Nanobody mutations against a DUF1858 domain-containing protein

The target is a DUF1858 domain-containing protein from Thermotogota.

Target sequence: MRKVIEKIREDTTLKEIMEAHERLERALRKYGFDTCCAKMESLKDACKKKGLDVEKVLEDLNRIVEEINEEERIIREIESQFL

Starting nanobody, numbered sequentially like the target: QVQLVESGGGLVQPGRSLRLSCAASGYTLSKNAIAWYRQAPGKQRELVASITPLGYPIYADSVKGRFTISRDNGKNTVYLQMNSLKPEDTAVYYCNVVGKNYWGQGTQVTVSS

The two are predicted to dock like this:
């Protein structure tokens, strides 16, 4: 069973976000976050460095988390039709 | 009003290919999983393939490696590419919006020598 991704918080590190799912890593790259050398940095601190509103970034990232978790639920439901 | 229209069925020889289309009007398919089912005479309808909102395909074991499901959200259409067809693939093929009672009329696929 695929792991449910937990809601992202402002204290969640870039490493945790990027490792949770490739779509989240792509979202971090679209914002221009340093996912190479500063990945232990919290989302809050990374947003502060970039002049980004952490609440808006959280909203966007957690929308992606919800889509991923819904996708996994759908996959499990469909696959169960074959058992 | 919601309409799903399947097309692309026909009579073909074993080993040949067909591409089915499921076009929707009155409903936007992009946020739903879409499934292809088939029903042969005297048999229960069976799930053949499904594609999730994010584009993940899921297949019945009997068609893996031969069938490919895809979607084109810009055309509000889902496709089923059927390669290496066998007589046992003969059935009426239906598309369905998963979780909704929206079905097309079906398209007949007949695979025979």

Every structure and effect described here is computed, and none rests on a binding measurement.

The first mutant combines T52E and L54P in the nanobody's CDR2, a large predicted loss. Originally, T52 hydrogen-bonds to target E71, while L54 lies against target R23 and E71 and bonds to E71 through its backbone. The mutant cannot be placed reliably. Glutamate could repel E71 and proline lacks a backbone NH, so either may be responsible.

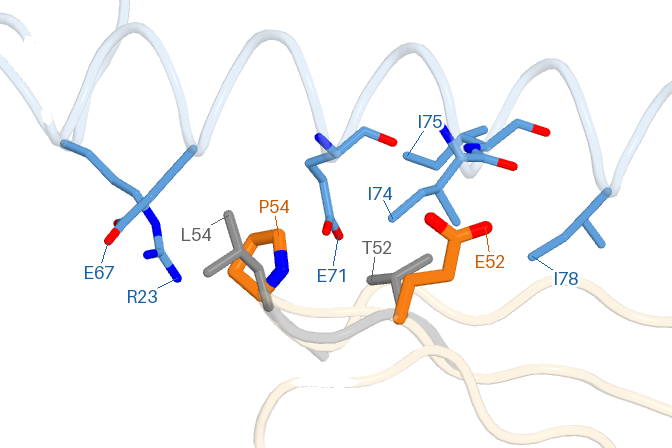
T52E and L54P overlaid on the earlier pose near target R23, E71 and I74, with old side chains gray, new ones orange and target residues blue. Each close-up shows one of several predicted models, with close polar atoms joined by dashes; the discussion ignores those that don't recur across predictions.

P53E, also in CDR2, is predicted to diminish binding sharply. The proline rests on target I74, and no dependable pose emerges without it. A negative charge probably suits neither that hydrophobic side chain nor the nearby target glutamates.

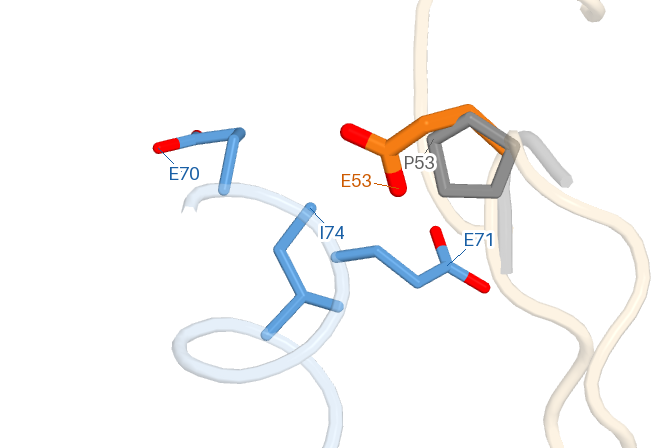
P53E overlaid on the earlier pose, with target E70, E71 and I74.

In CDR1, A33L brings a large predicted loss. The alanine only grazes target I74 and I78. The mutant's position is uncertain, but leucine may need more room than this gap offers.

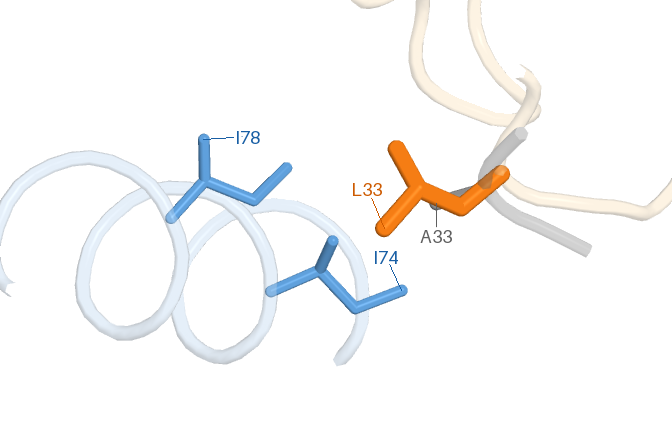
A33L with target I74 and I78.

A33T is predicted to be harmful, though less so than leucine. It too leaves the pose unresolved. Both results suggest that the space facing target I74 and I78 suits a very small side chain.

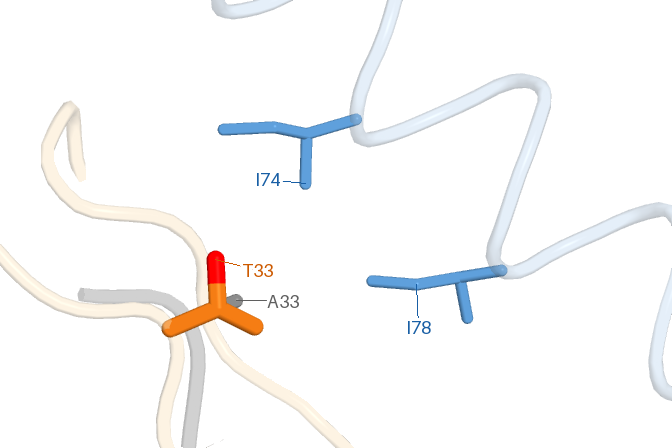
A33T with target I74 and I78.

Pairing T52I with G55L in CDR2 is predicted to be very harmful, and no trustworthy pose results. Isoleucine removes the hydroxyl that can bond to target E71, while leucine adds bulk where glycine just brushes that residue. Their effects cannot be separated.

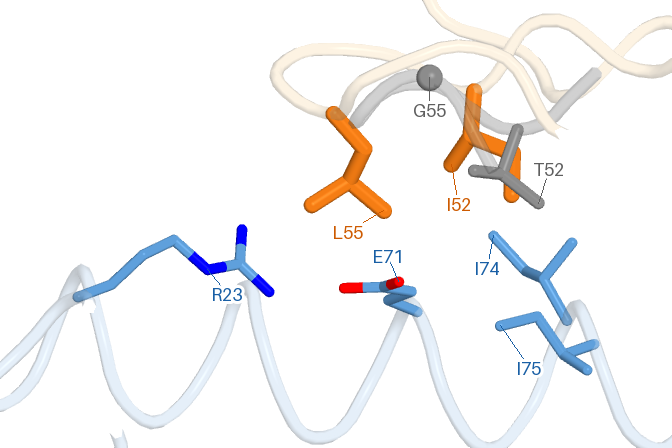
T52I and G55L with target R23, E71, I74 and I75.

S50L, in CDR2, is predicted to diminish binding greatly. The serine sits against target I78, and the mutant has no credible placement. Although leucine matches isoleucine chemically, it may be too large here.

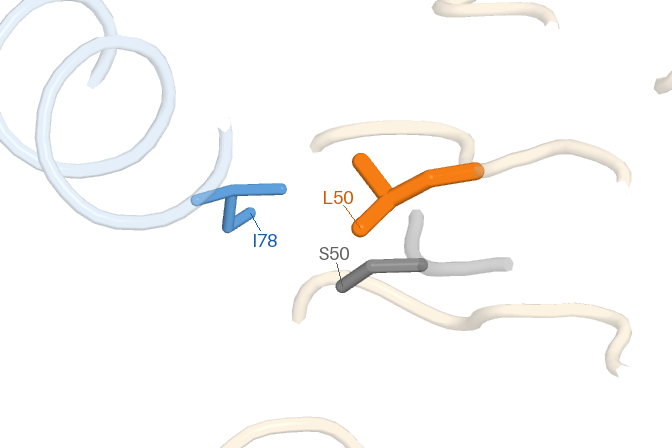
S50L with target I78.

The CDR2 pair L54I and Y56N gives a predicted loss. L54 contacts target R23 and E71, and Y56 covers target I75. One mutation moves a branch closer to the backbone and the other removes an aromatic ring, but the uncertain pose implicates neither in particular.

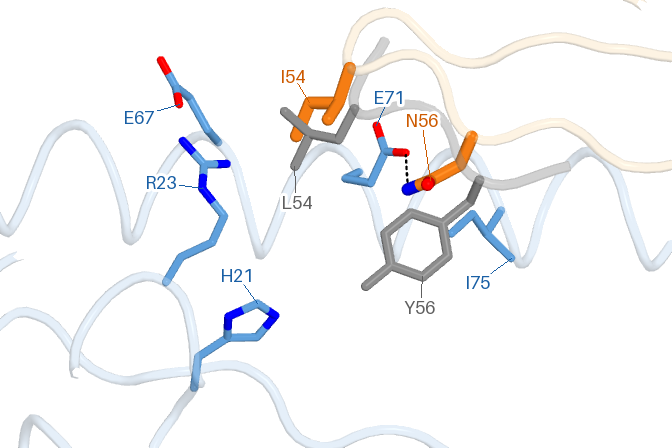
L54I and Y56N with target H21, R23, E67, E71 and I75.

P57L is predicted to boost binding and becomes the running best. Neither residue at this CDR2 position touches the target consistently. Elsewhere, nanobody V98 gains contact with target I78, and framework L47 loses contact with target Q81. The contacts do not clearly explain the gain, which may come from a subtle change in the loop.

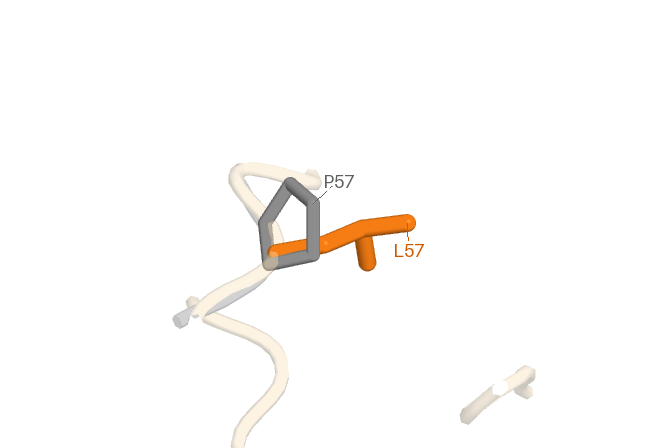
P57L, with no target residue close enough to draw.

On this new background, S50M is a large predicted loss. Methionine keeps the serine's contact with target I78 and adds target I74, while nanobody A33 and L54 reach target I74 and I68, respectively. However, nanobody P53 loses target I74 and framework A60 loses target F82. The longer side chain may disturb the fit of its surroundings.

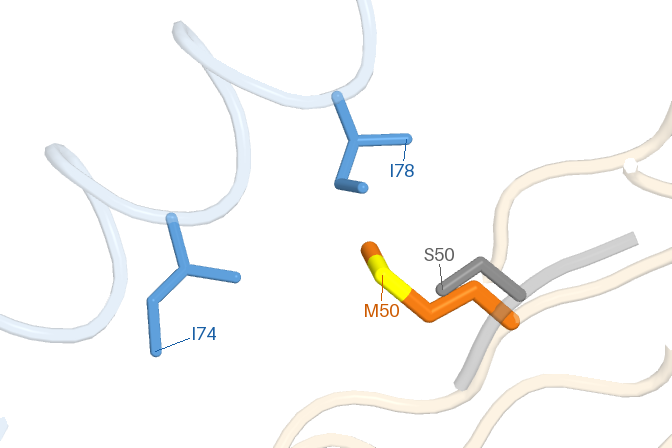
S50M with target I74 and I78.

T52I together with L54H is predicted to diminish binding severely. I52 touches target E71 and I75 but lacks the threonine's hydrogen bond to E71, and nanobody P53 loses target I74. H54 retains the leucine's partners, target R23 and E71, and hydrogen-bonds to both. Losing the T52 bond is a plausible cause, although no mutant tests it alone.

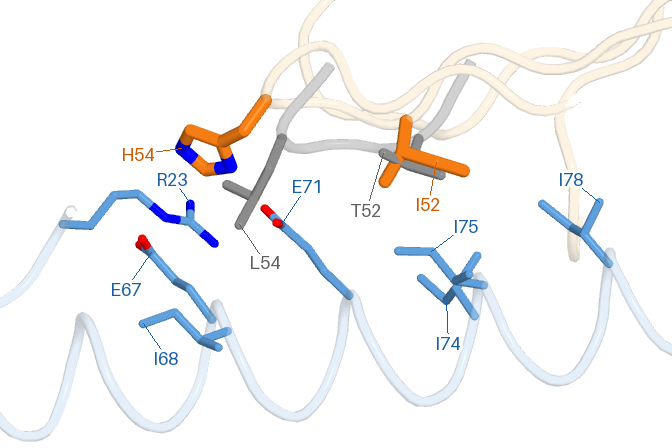
L54H and T52I with target R23, E67, I68, E71, I74 and I75.

A large predicted loss follows from L54Y with G55W. Y54 lies against target E67 and E71, giving up the leucine's contact with target R23 and its backbone bond to E71. W55 makes no lasting contact, where glycine lightly touched E71. Either larger residue could be unsettling the loop.

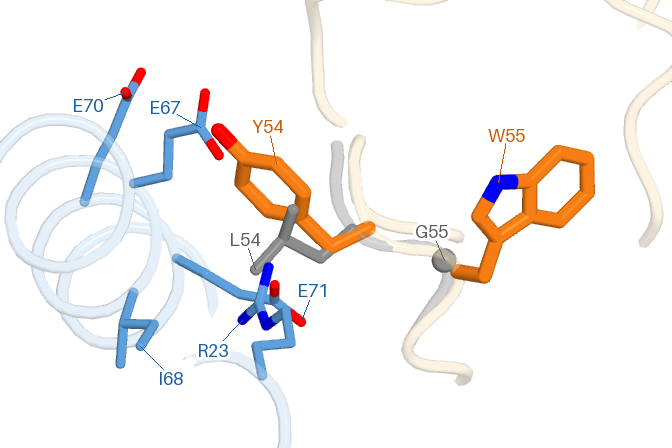
L54Y and G55W with target R23, E67, I68, E70 and E71.

S50F with the CDR3 mutation G99N is predicted to be strongly harmful. F50 still contacts target I78, and N99, like the glycine, only skims target E77. Nanobody T52 and L54 pick up target I75 and I68, respectively, but nanobody I58 loses I78. Crowding at position 50 would agree with the leucine and methionine results, though G99N may contribute.

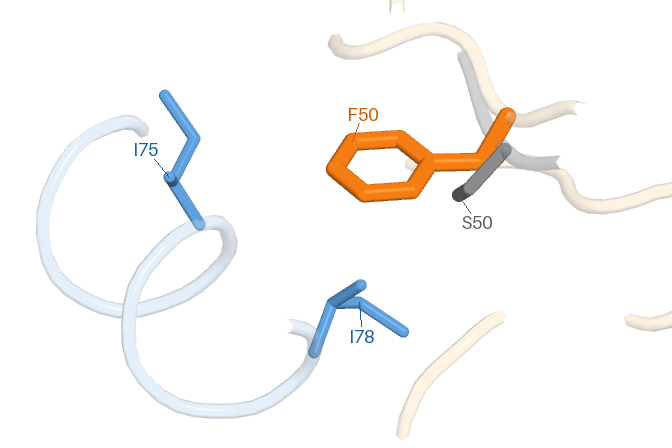
S50F with target I75 and I78.

N32V in CDR1 and G55D in CDR2 are together predicted to be harmless, with no clear benefit, and are not kept. Position 32 has no persistent target contact before or after, and D55 loses only the glycine's faint touch on target E71. Glycine at 55 therefore appears dispensable.

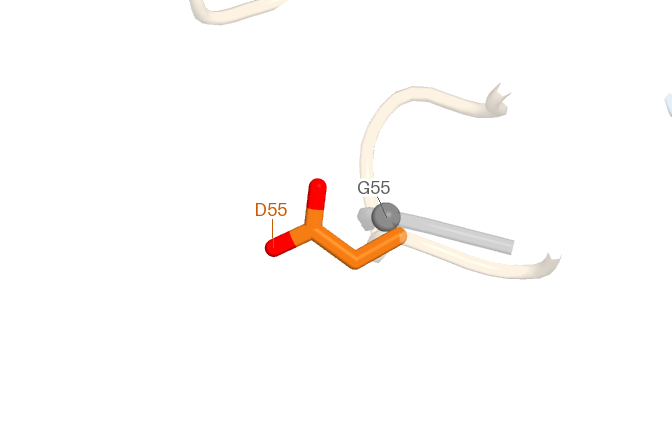
G55D, with no target residue near enough to show.

S50N with V98Y, in CDR3, leaves predicted binding about unchanged, so the running best stands. N50 maintains the contact with target I78. V98 lies against target E77 and I78, whereas Y98 keeps I78 and hydrogen-bonds to E77. A compact polar residue seems tolerable at 50, although the two mutations could offset each other.

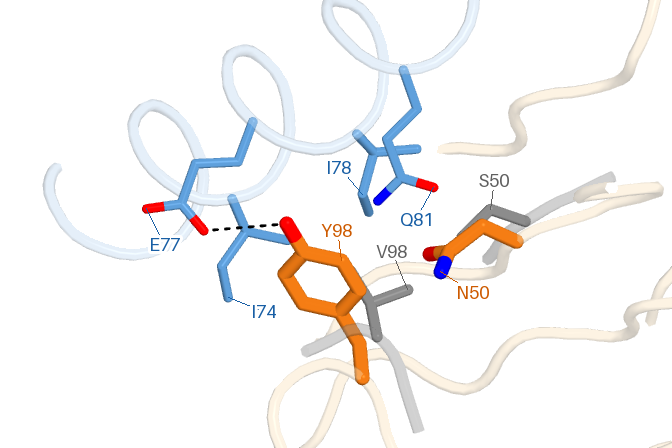
V98Y and S50N with target I74, E77, I78 and Q81.

P53L and L54F together deliver a predicted gain, and both enter the running best. L53 keeps the proline's contact with target I74 and adds packing and a backbone hydrogen bond to target E71, plausibly because leucine has the NH that proline lacks. F54 preserves the leucine's interactions with target R23 and E71 and extends to target E67 and I68. Nanobody A33 also closes on I74. The added bond and broader packing may both contribute.

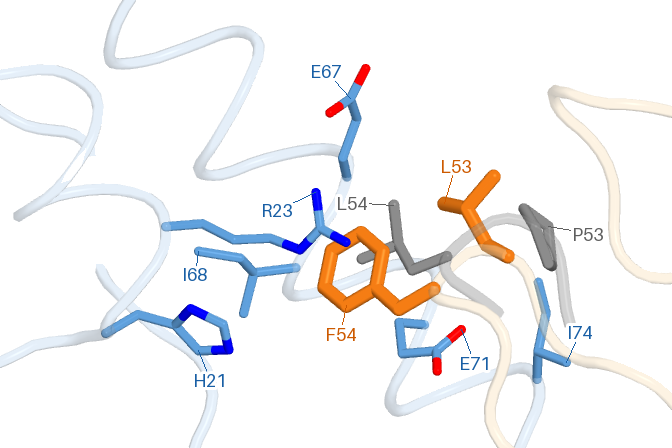
L54F and P53L with target H21, R23, E67, I68, E71 and I74.

Y56N combined with V98W is predicted to be helpful, and the pair is carried forward. Y56 by now only brushes target E71 and I75, whereas N56 hydrogen-bonds to E71. W98 extends the valine's coverage of target E77 and I78 to I74 and Q81, and also hydrogen-bonds to E77. Nanobody I58 gains target I75, while framework Y37 loses its bond to Q81. Tryptophan's broad ring and NH appear suited to this mixed surface, but neither mutation earns sole credit, and Y56N also featured in an earlier predicted loss.

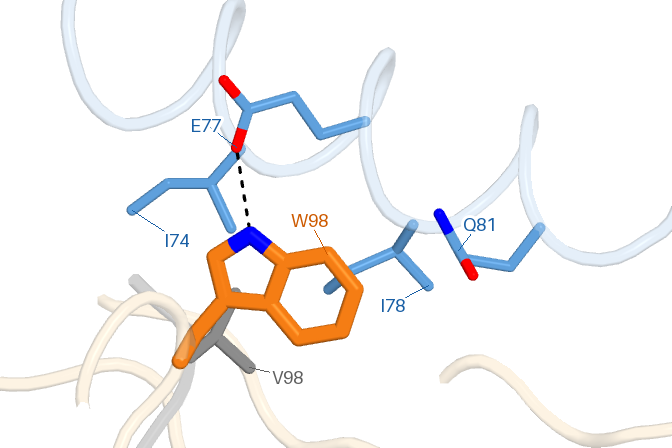
V98W with target I74, E77, I78 and Q81.

F54W with W98K is predicted to diminish binding steeply, and the nanobody shifts on the target. W54 contacts target R63 and E67, abandoning R23, I68 and E71. K98 forms a salt bridge with target E77 but surrenders the tryptophan's broad packing. In the framework, Y37 gains target E77 and E46 gains target Q81, while L47 loses Q81 and F82. Nanobody A33 also loses target I74. The new contacts apparently cannot make up for those lost.

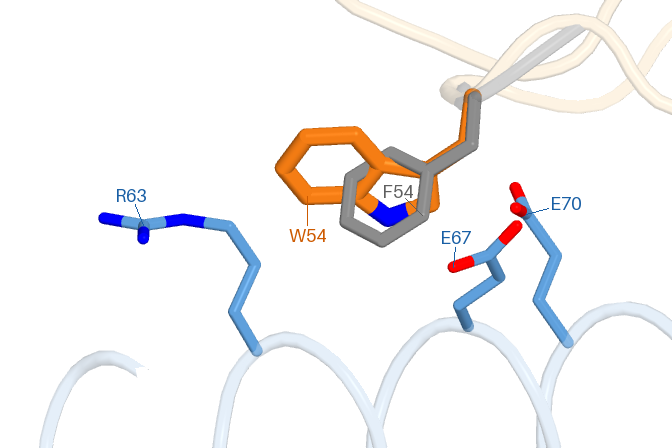
F54W, with the old binder overlaid on the new pose, near target R63, E67 and E70.

The overall best carries P53L, L54F, Y56N, P57L and V98W. It shows a large predicted gain over the starting nanobody, and its interface is modelled with confidence.

Final sequence: QVQLVESGGGLVQPGRSLRLSCAASGYTLSKNAIAWYRQAPGKQRELVASITLFGNLIYADSVKGRFTISRDNGKNTVYLQMNSLKPEDTAVYYCNVWGKNYWGQGTQVTVSS

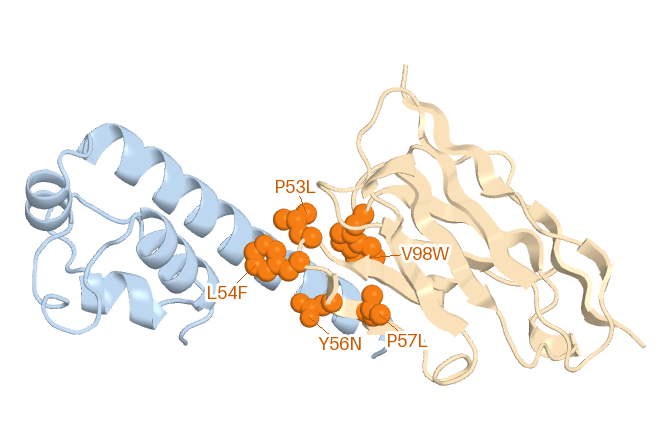
The final complex, with the target pale blue, the nanobody pale orange and side chains that differ from the start as orange spheres.

The predictions favor a binder that covers the target's hydrophobic helical stripe of I74, I75, I78 and F82 while supplying hydrogen bonds to the glutamates beside it. Target E71 is the polar center, bonding to nanobody T52, N56 and the backbones of L53 and F54. Leucine at 53 and phenylalanine at 54 are favored as a pair, with the ring spanning target R23, E67, I68 and E71. Tryptophan at 98, introduced with N56, combines packing across target I74, I78 and Q81 with a bond to E77. Nanobody I58, L47 and A60 complete the hydrophobic cover toward target F82, and leucine at 57 is preferred to proline despite making no steady contact.

Nanobody positions 33 and 50 appear to need small residues: alanine at 33, and serine or possibly asparagine at 50. The predictions disfavor leucine or threonine at 33, large hydrophobic side chains at 50 and glutamate at 53. Replacing T52, placing anything tested other than leucine or phenylalanine at 54, and putting lysine at 98 all accompany predicted losses, but only in double mutants, so those cautions are less certain.